The target is a winged helix DNA-binding protein from Candidatus Naiadarchaeales, and the binder is a 69-residue minibinder built on two helices.

Target sequence: MPAKSEKSELEALFFRDKPARLLVHIKKEHRSYASVLSRQINATYAHTKEILDRMHSLGLVTFSKTGRTKYVTLTPVGKDLAEHFEALIFKRMGSK

Starting binder: MSEEERERREEIRRLRGLIRLFRGFIRRLENKADAVESEEDKEFIRRHIRSLKRLKRRLEEQLEEAERQ

Structure prediction before any mutation:
Amino acid sequence: MPAKSEKSELEALFFRDKPARLLVHIKKEHRSYASVLSRQINATYAHTKEILDRMHSLGLVTFSKTGRTKYVTLTPVGKDLAEHFEALIFKRMGSK
Amino acid sequence: MSEEERERREEIRRLRGLIRLFRGFIRRLENKADAVESEEDKEFIRRHIRSLKRLKRRLEEQLEEAERQ
Repeated sequence: MPAKSEKSELEALFFRDKPARLLVHIKKEHRSYASVLSRQINATYAHTKEILDRMHSLGLVTFSKTGRTKYVTLTPVGKDLAEHFEALIFKRMGSK
Repeated sequence: MSEEERERREEIRRLRGLIRLFRGFIRRLENKADAVESEEDKEFIRRHIRSLKRLKRRLEEQLEEAERQ
């Protein structure tokens, strides 16, 4: 209970933002798709694409097309940011 | 406009957007560090703030260089 409660407090502080969760999931999968990502962050496909397009314009992600599906990978800056988000979500006391 | 100039302007826009994003995230983290009660949580968050500030400074230096050209 204490360890789970403490993680929940940090999660509540940082992770109601779908963009932050999206970036972390892209990092975890090395390479992903918008359809998979939308399920992981509990958002519509259209909303997920809007977020990804915004991240692309900022230089946080890159796309590769295969048919109707875009593969998504992190840029170096995107990876650095995702590592901070991941640590803040999952590391409470500097431990991982 | 030349391809080189277009690429430079796109880089400037991207860097400005990134710096704005980092500034907002840092501000949010600073507010959260002040709000949490645990000193361990405060220091954990502040370590990340310091690292993000260093990254933002590097982006700012890149922006200054791009604007000088």

The site is largely helical. The starting binder covers a nonpolar stretch formed by target Leu58, Leu60, Val77, Leu81, Phe85 and Leu88, and also meets target Asp80, His84 and Arg92. All structures and binding effects here come from evaluating computer-generated interfaces, and none is measured.

Each step mutates the template, the best design so far, and is compared with it. Residues belong to the binder unless marked as the target's.

Step 1. What do Phe22→Tyr, Glu40→Leu and Phe44→Leu do together? Phe22 touches target Val77, Glu40 has no stable contact, and Phe44 rests on target Ala87, Leu88 and Lys91.

Result: The variant is expected to be a weaker binder. Tyr22 still reaches target Val77, but neither new leucine holds a contact. Losing the ring at 44 may be the cost.

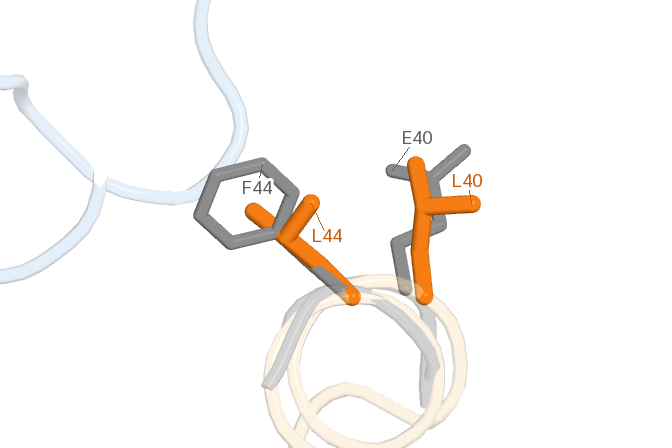
Phe44→Leu and Glu40→Leu, with the old binder overlaid on the new pose; close-ups show old side chains gray, new ones orange and target residues blue, though none is near enough here. Dashes in these pictures mark polar contacts in a single prediction; the description keeps to bonds found in a majority of the models.

Step 2. How do Ser38→Asn and Leu55→Pro fare? Ser38 sits in the loop, free of the target, while Leu55 in the second helix leans on target Asp80.

Result: The pair is predicted to be very harmful, and no reliable pose emerges. Proline probably disrupts the helix, though its effect is not isolated.

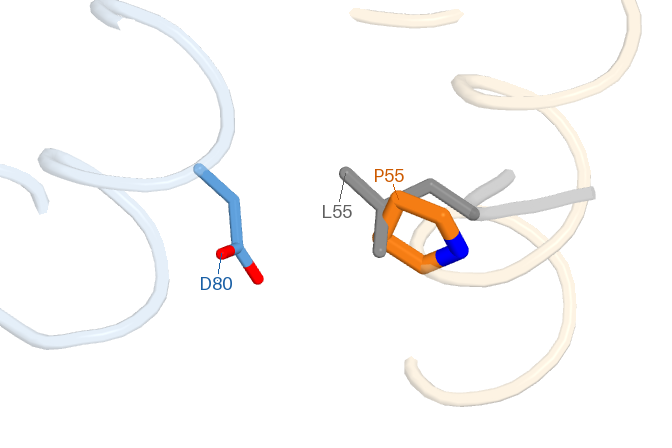
Leu55→Pro beside target Asp80.

Step 3. What follows from Lys32→Val, Asp41→Trp and Leu52→Lys? Lys32 touches target Leu13, Asp41 forms a salt bridge with target Arg92, and Leu52 lies against target His84.

Result: These mutations are predicted to impair binding severely, leaving the pose uncertain. Placing a charge where Leu52 packs is one plausible cause.

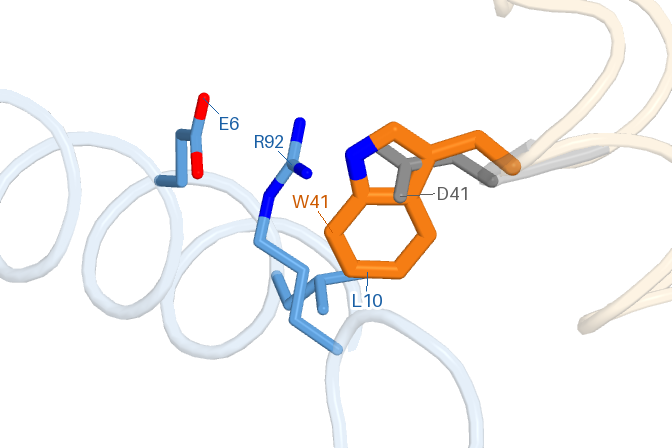
Asp41→Trp, overlaid on the earlier pose, near target Glu6, Leu10 and Arg92.

Step 4. What about Leu18→Phe with Phe44→Tyr? Leu18 nestles among target Leu58, Leu60 and Val77, and Phe44 covers target Ala87, Leu88 and Lys91.

Result: A much weaker binder is expected, with no dependable placement. Both side chains grow, so either might crowd the interface.

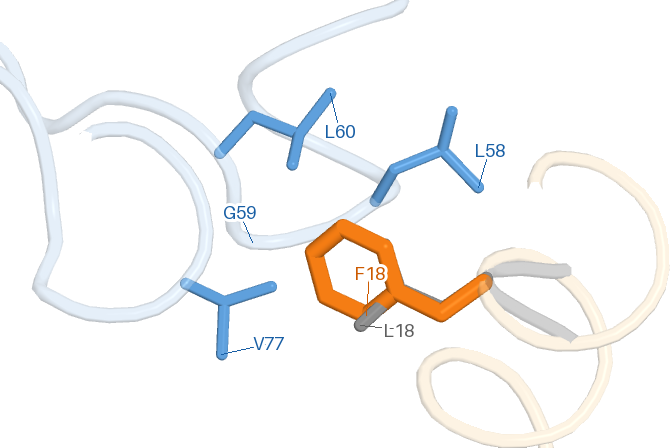
Leu18→Phe, overlaid on the earlier pose, near target Leu58, Gly59, Leu60 and Val77.

Step 5. What is the effect of Arg14→Ile, Phe25→Tyr and Asp41→Glu? Arg14 lies along target Leu58 and Gly59, Phe25 meets target Leu81 and Phe85, and Asp41 pairs with target Arg92.

Result: The combination is predicted to be very harmful. Without a trustworthy pose, the contacts cannot show which mutation is responsible.

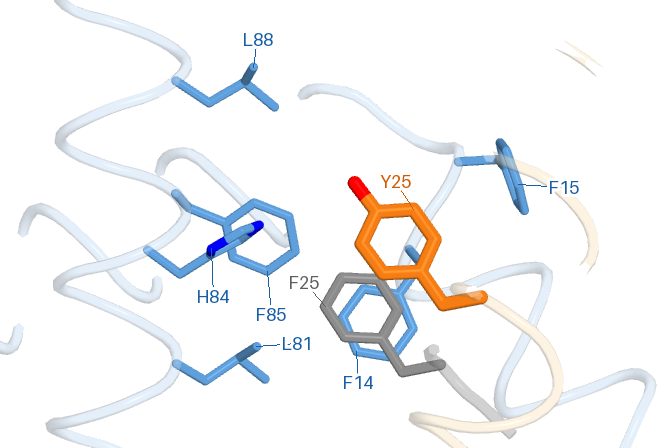
Phe25→Tyr among target Phe14, Phe15, Leu81, His84, Phe85 and Leu88.

Step 6. What does Leu55→Met do alone? The leucine rests against target Asp80.

Result: It is predicted to improve binding, and Met55 enters the template. The contact partner stays the same, so the gain is unexplained, although flexible methionine may fit more easily.

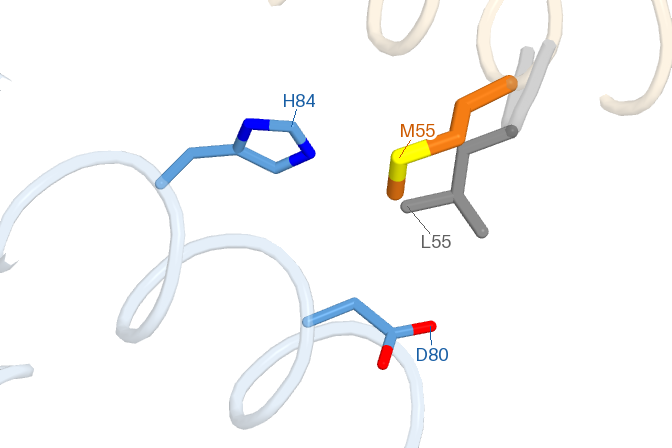
Leu55→Met near target Asp80 and His84.

Step 7. How does Phe22→Tyr fare by itself? In this template, Phe22 only grazes target Leu81.

Result: The variant is expected to be a stronger binder and becomes the template. Tyr22 packs against target Val77 and Leu81 and hydrogen-bonds to target Asp80, which suggests a good match to a mixed nonpolar and acidic surface. Phe25 also reaches target His84, and Arg28 pairs with target Glu11.

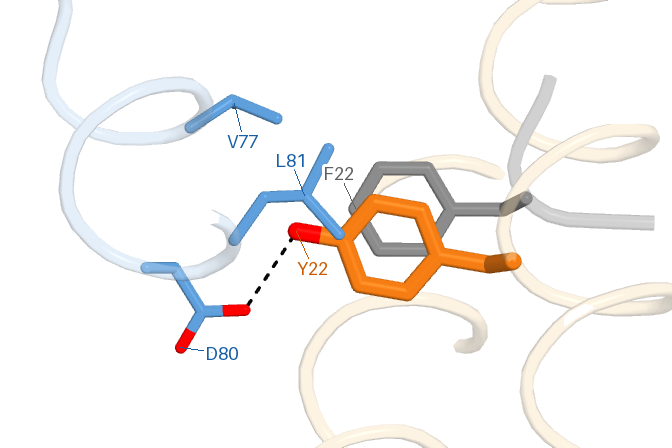
Phe22→Tyr with target Val77, Asp80 and Leu81.

Step 8. What comes of Arg14→Met, Tyr22→Thr and Phe25→Ile? Arg14 touches target Leu58, Tyr22 has the contacts just described, and Phe25 meets target Phe15, Leu81, His84 and Phe85.

Result: Together they are predicted to impair binding greatly. Met14 touches target Leu58 and Gly59, but Thr22 loses contact and Ile25 keeps only target Leu81 and Phe85. The pose shifts, and Leu18 leaves target Leu58. The smaller side chains probably cannot fill the space the rings occupied.

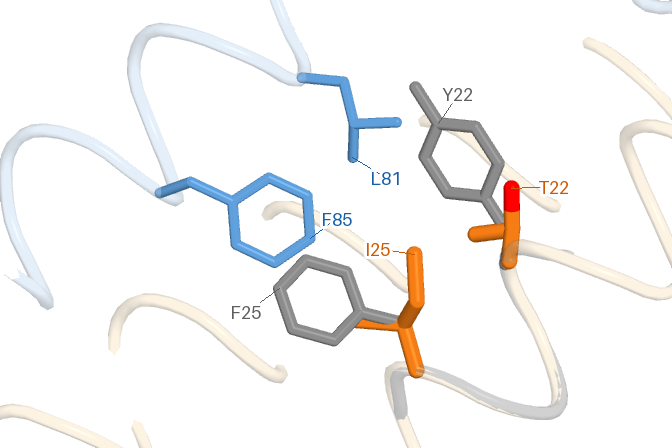
Phe25→Ile and Tyr22→Thr near target Leu81 and Phe85, with the old binder overlaid on the new pose.

Step 9. What happens with Arg27→Ala and Arg47→Lys? Neither arginine has a lasting target contact.

Result: The pair is predicted to be harmless but no better, so the template stays. Neither replacement engages the target. Arg28 loses its salt bridge to target Glu11, apparently at little cost.

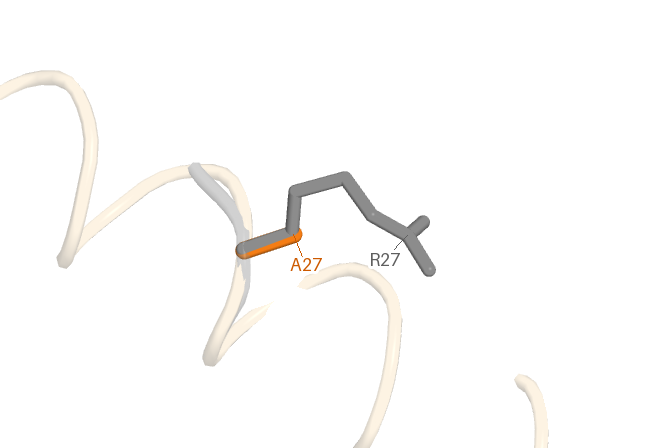
Arg27→Ala, with the old binder overlaid on the new pose and no target residue nearby.

Step 10. What do Phe44→His and Leu59→Phe bring? Phe44 now rests on target Leu88, and Leu59 just brushes target Val77.

Result: They are predicted to be helpful, and both are kept. His44 only skims target Ala87 and Leu88, while Phe59 settles on target Val77. Leu18 and Tyr22 leave that valine, and Tyr22 loses its hydrogen bond. The larger ring at 59 may compensate, but neither mutation is tested alone.

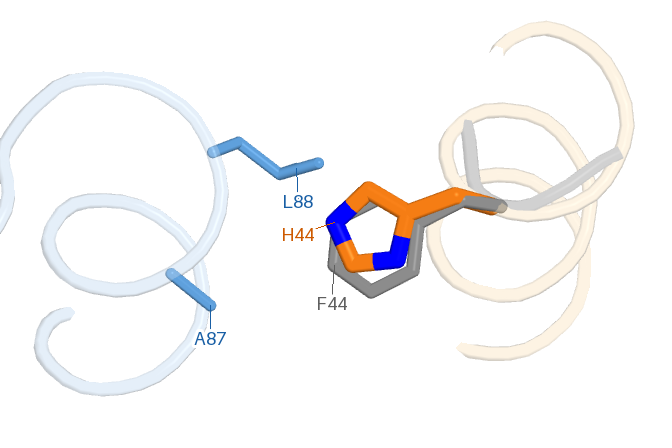
Phe44→His beside target Ala87 and Leu88, with the old binder overlaid on the new pose.

Step 11. How does the design respond to Leu18→Ile, Tyr22→Ala and Arg28→Ala? Leu18 touches target Leu58 and Leu60, Tyr22 meets target Leu81, and Arg28 lies on target Phe15.

Result: This is expected to be a far weaker binder, and its placement is unresolved. The alanines and the reshaped side chain at 18 probably remove too much packing from the first helix.

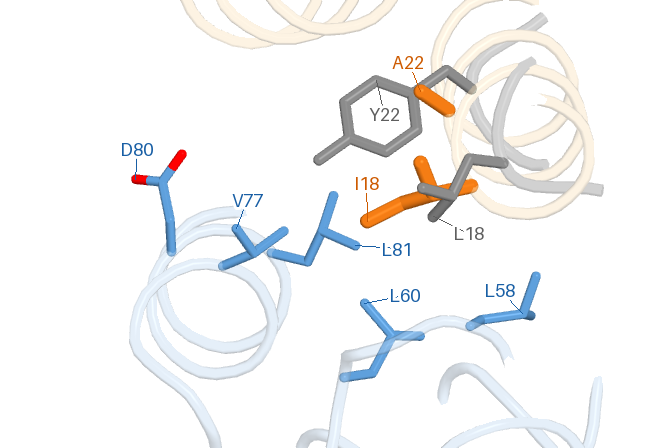
Leu18→Ile and Tyr22→Ala near target Leu58, Leu60, Val77, Asp80 and Leu81.

Step 12. What about Phe25→Tyr, Leu29→Met and Lys32→Asp? Phe25 contacts target Phe15, Leu81 and Phe85, Leu29 touches target Leu88, and Lys32 now has no regular partner.

Result: The set is predicted to improve binding and is carried forward. Tyr25 packs against target Asp17 and Phe85, hydrogen-bonding to the aspartate. Met29 spans target Phe14 and Leu88, and Asp32 touches target Leu13. The hydroxyl and methionine's reach may both contribute. Tyr25 also appeared in step 5, so that loss likely reflects its companions or the earlier template.

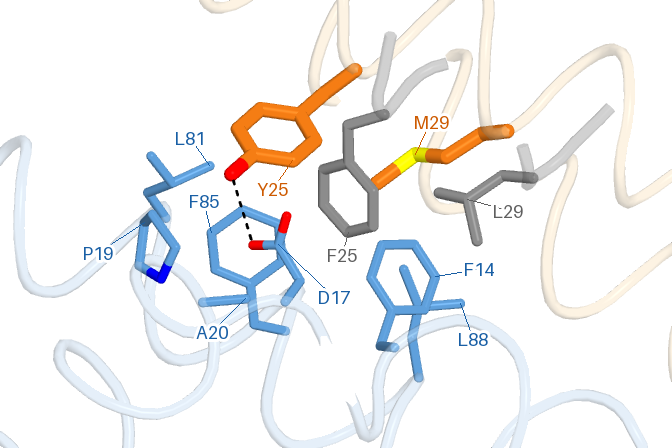
Phe25→Tyr and Leu29→Met near target Phe14, Asp17, Phe85 and Leu88.

Step 13. What does Asp32→Arg do? The aspartate sits against target Leu13.

Result: Predicted binding is about unchanged, and Asp32 stays. Arg32 touches target Leu10 as well as Leu13, but charge seems to matter little here.

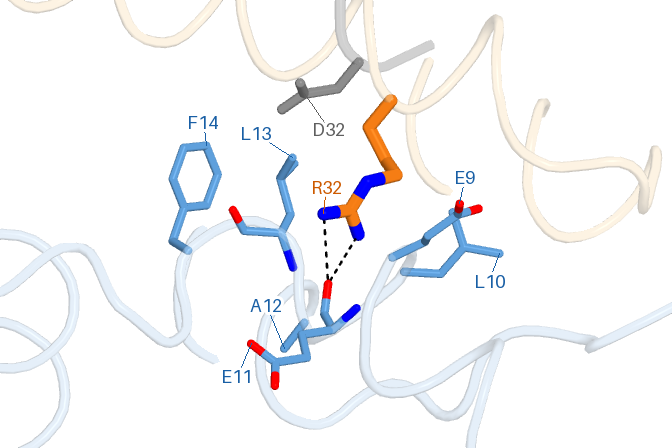
Asp32→Arg near target Leu10, Leu13 and Phe14.

Step 14. What is the effect of Arg28→Tyr? Arg28 now hydrogen-bonds to the backbone of target Leu13 and lies against target Asp17, forming a salt bridge.

Result: The mutation is predicted to be harmful. Tyr28 holds no contact, probably because a neutral, rigid ring cannot replace arginine's charge and reach. New contacts from Tyr25, His44 and Ser51 do not make up the loss.

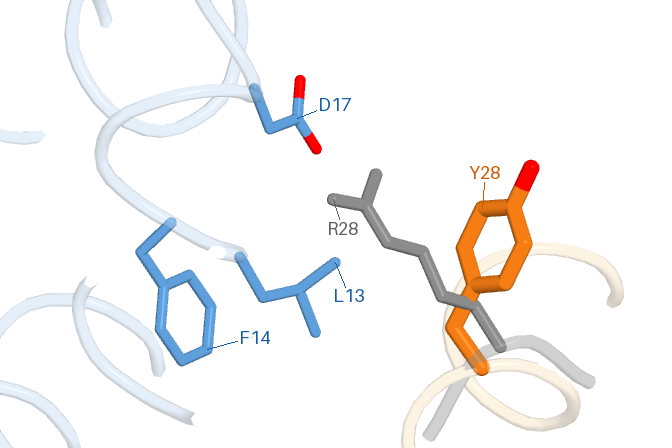
Arg28→Tyr near target Leu13, Phe14 and Asp17.

Step 15. How does Leu52→Thr fare? Leu52 presses against target His84.

Result: A much weaker binder is expected. Short, polar Thr52 loses that contact. Although His44 gains contacts, Leu18 leaves target Leu58 and Tyr25 loses its hydrogen bond, suggesting that Leu52 helps seat the whole binder.

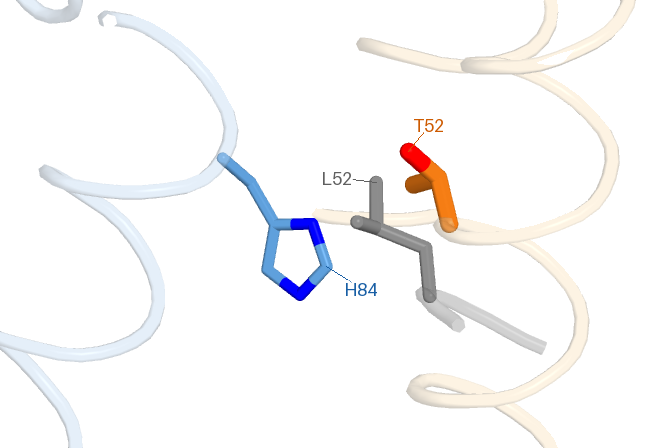
Leu52→Thr beside target His84.

Step 16. What follows from Leu18→Val? Leu18 fits against target Leu58 and Leu60.

Result: This is predicted to impair binding sharply. Val18 hardly reaches either leucine. Given the losses in variants carrying phenylalanine or isoleucine here, leucine's length and shape both seem to matter, though only valine is tested alone.

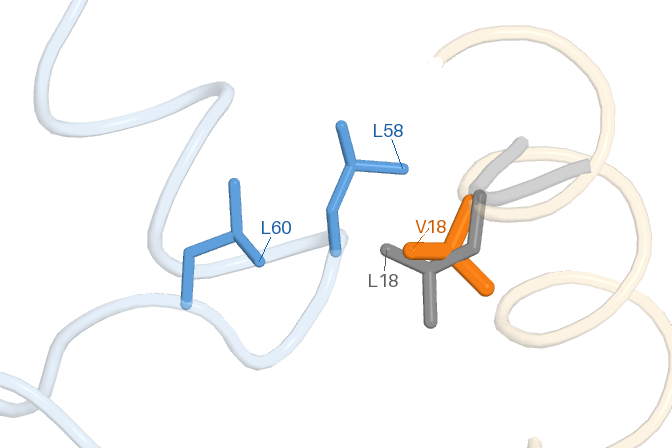
Leu18→Val with target Leu58 and Leu60.

Step 17. What comes of Asp41→Tyr? Asp41 has no persistent target contact in this template.

Result: It is predicted to be neutral and is not kept. Tyr41 touches target Leu10 and hydrogen-bonds to the backbone of target Leu88, so the contacts alone do not explain the lack of gain.

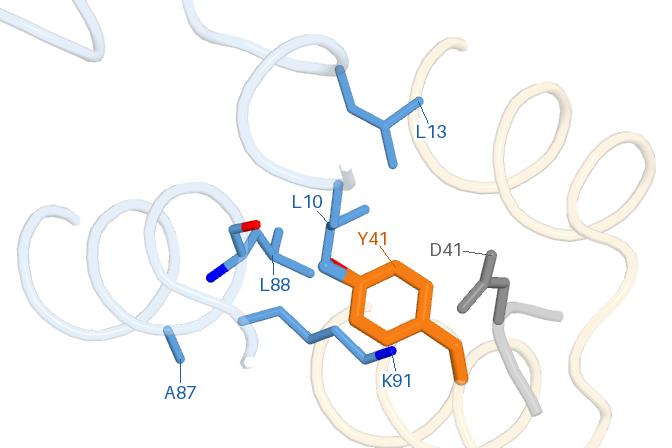
Asp41→Tyr near target Leu10, Leu13, Leu88 and Lys91.

Step 18. What does Asp32→Glu do? Asp32 still rests on target Leu13.

Result: The mutation is predicted to be harmless, with no real gain, so the template stays. Glu32 also reaches target Leu10, as arginine did, which again suggests a tolerant position.

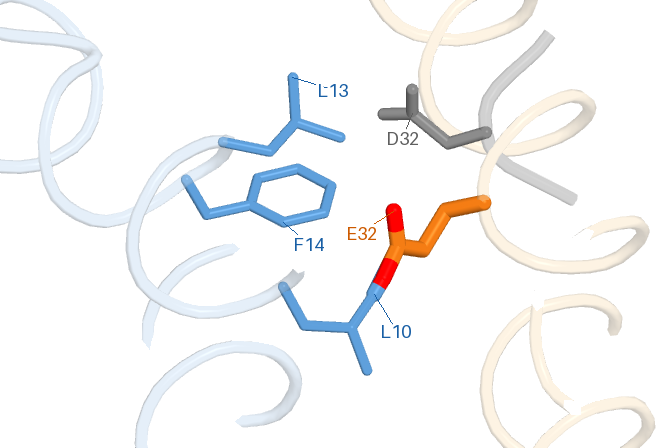
Asp32→Glu near target Leu10, Leu13 and Phe14.

The best design overall comes from step 12 and carries Phe22→Tyr, Phe25→Tyr, Leu29→Met, Lys32→Asp, Phe44→His, Leu55→Met and Leu59→Phe. Its interface is modelled with confidence, and it is expected to be a much stronger binder than the starting design.

Final binder: MSEEERERREEIRRLRGLIRLYRGYIRRMENDADAVESEEDKEHIRRHIRSLKRMKRRFEEQLEEAERQ

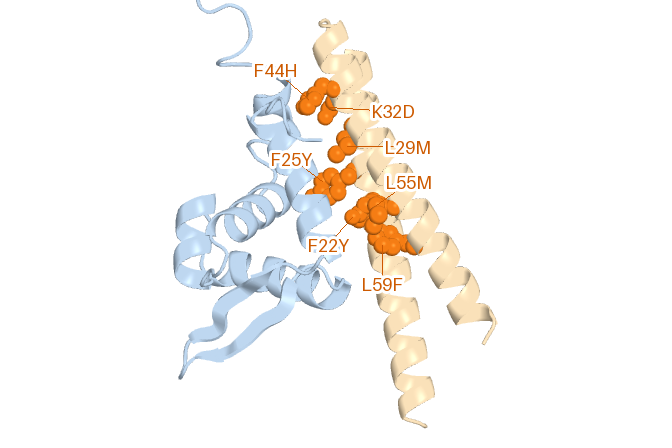
The final complex, with the target pale blue, the binder pale orange and side chains that differ from the start as orange spheres.

What does this target want from a binder? The predictions most clearly favor leucine at 18 against target Leu58 and Leu60, leucine at 52 against target His84, and arginine at 28 paired with target Asp17. They also favor tyrosine at 22, over target Leu81, and methionine at 55, although Met55 has no steady contact in the final model.

Tyr25 by target Asp17 and Phe85, Met29 across target Phe14 and Leu88, Phe59 on target Val77, and His44 bonded to the backbone of target Ala87 are favored only as parts of combined changes. Arg14 on target Leu58 and His48 on target His84 and Leu88 persist from the start, while positions 27, 32, 41 and 47 appear tolerant.

The predictions argue against shortening Leu18 or Leu52 and against trading Arg28 for tyrosine. Less directly, they discourage shrinking the rings at 22 and 25 or putting proline in a helix.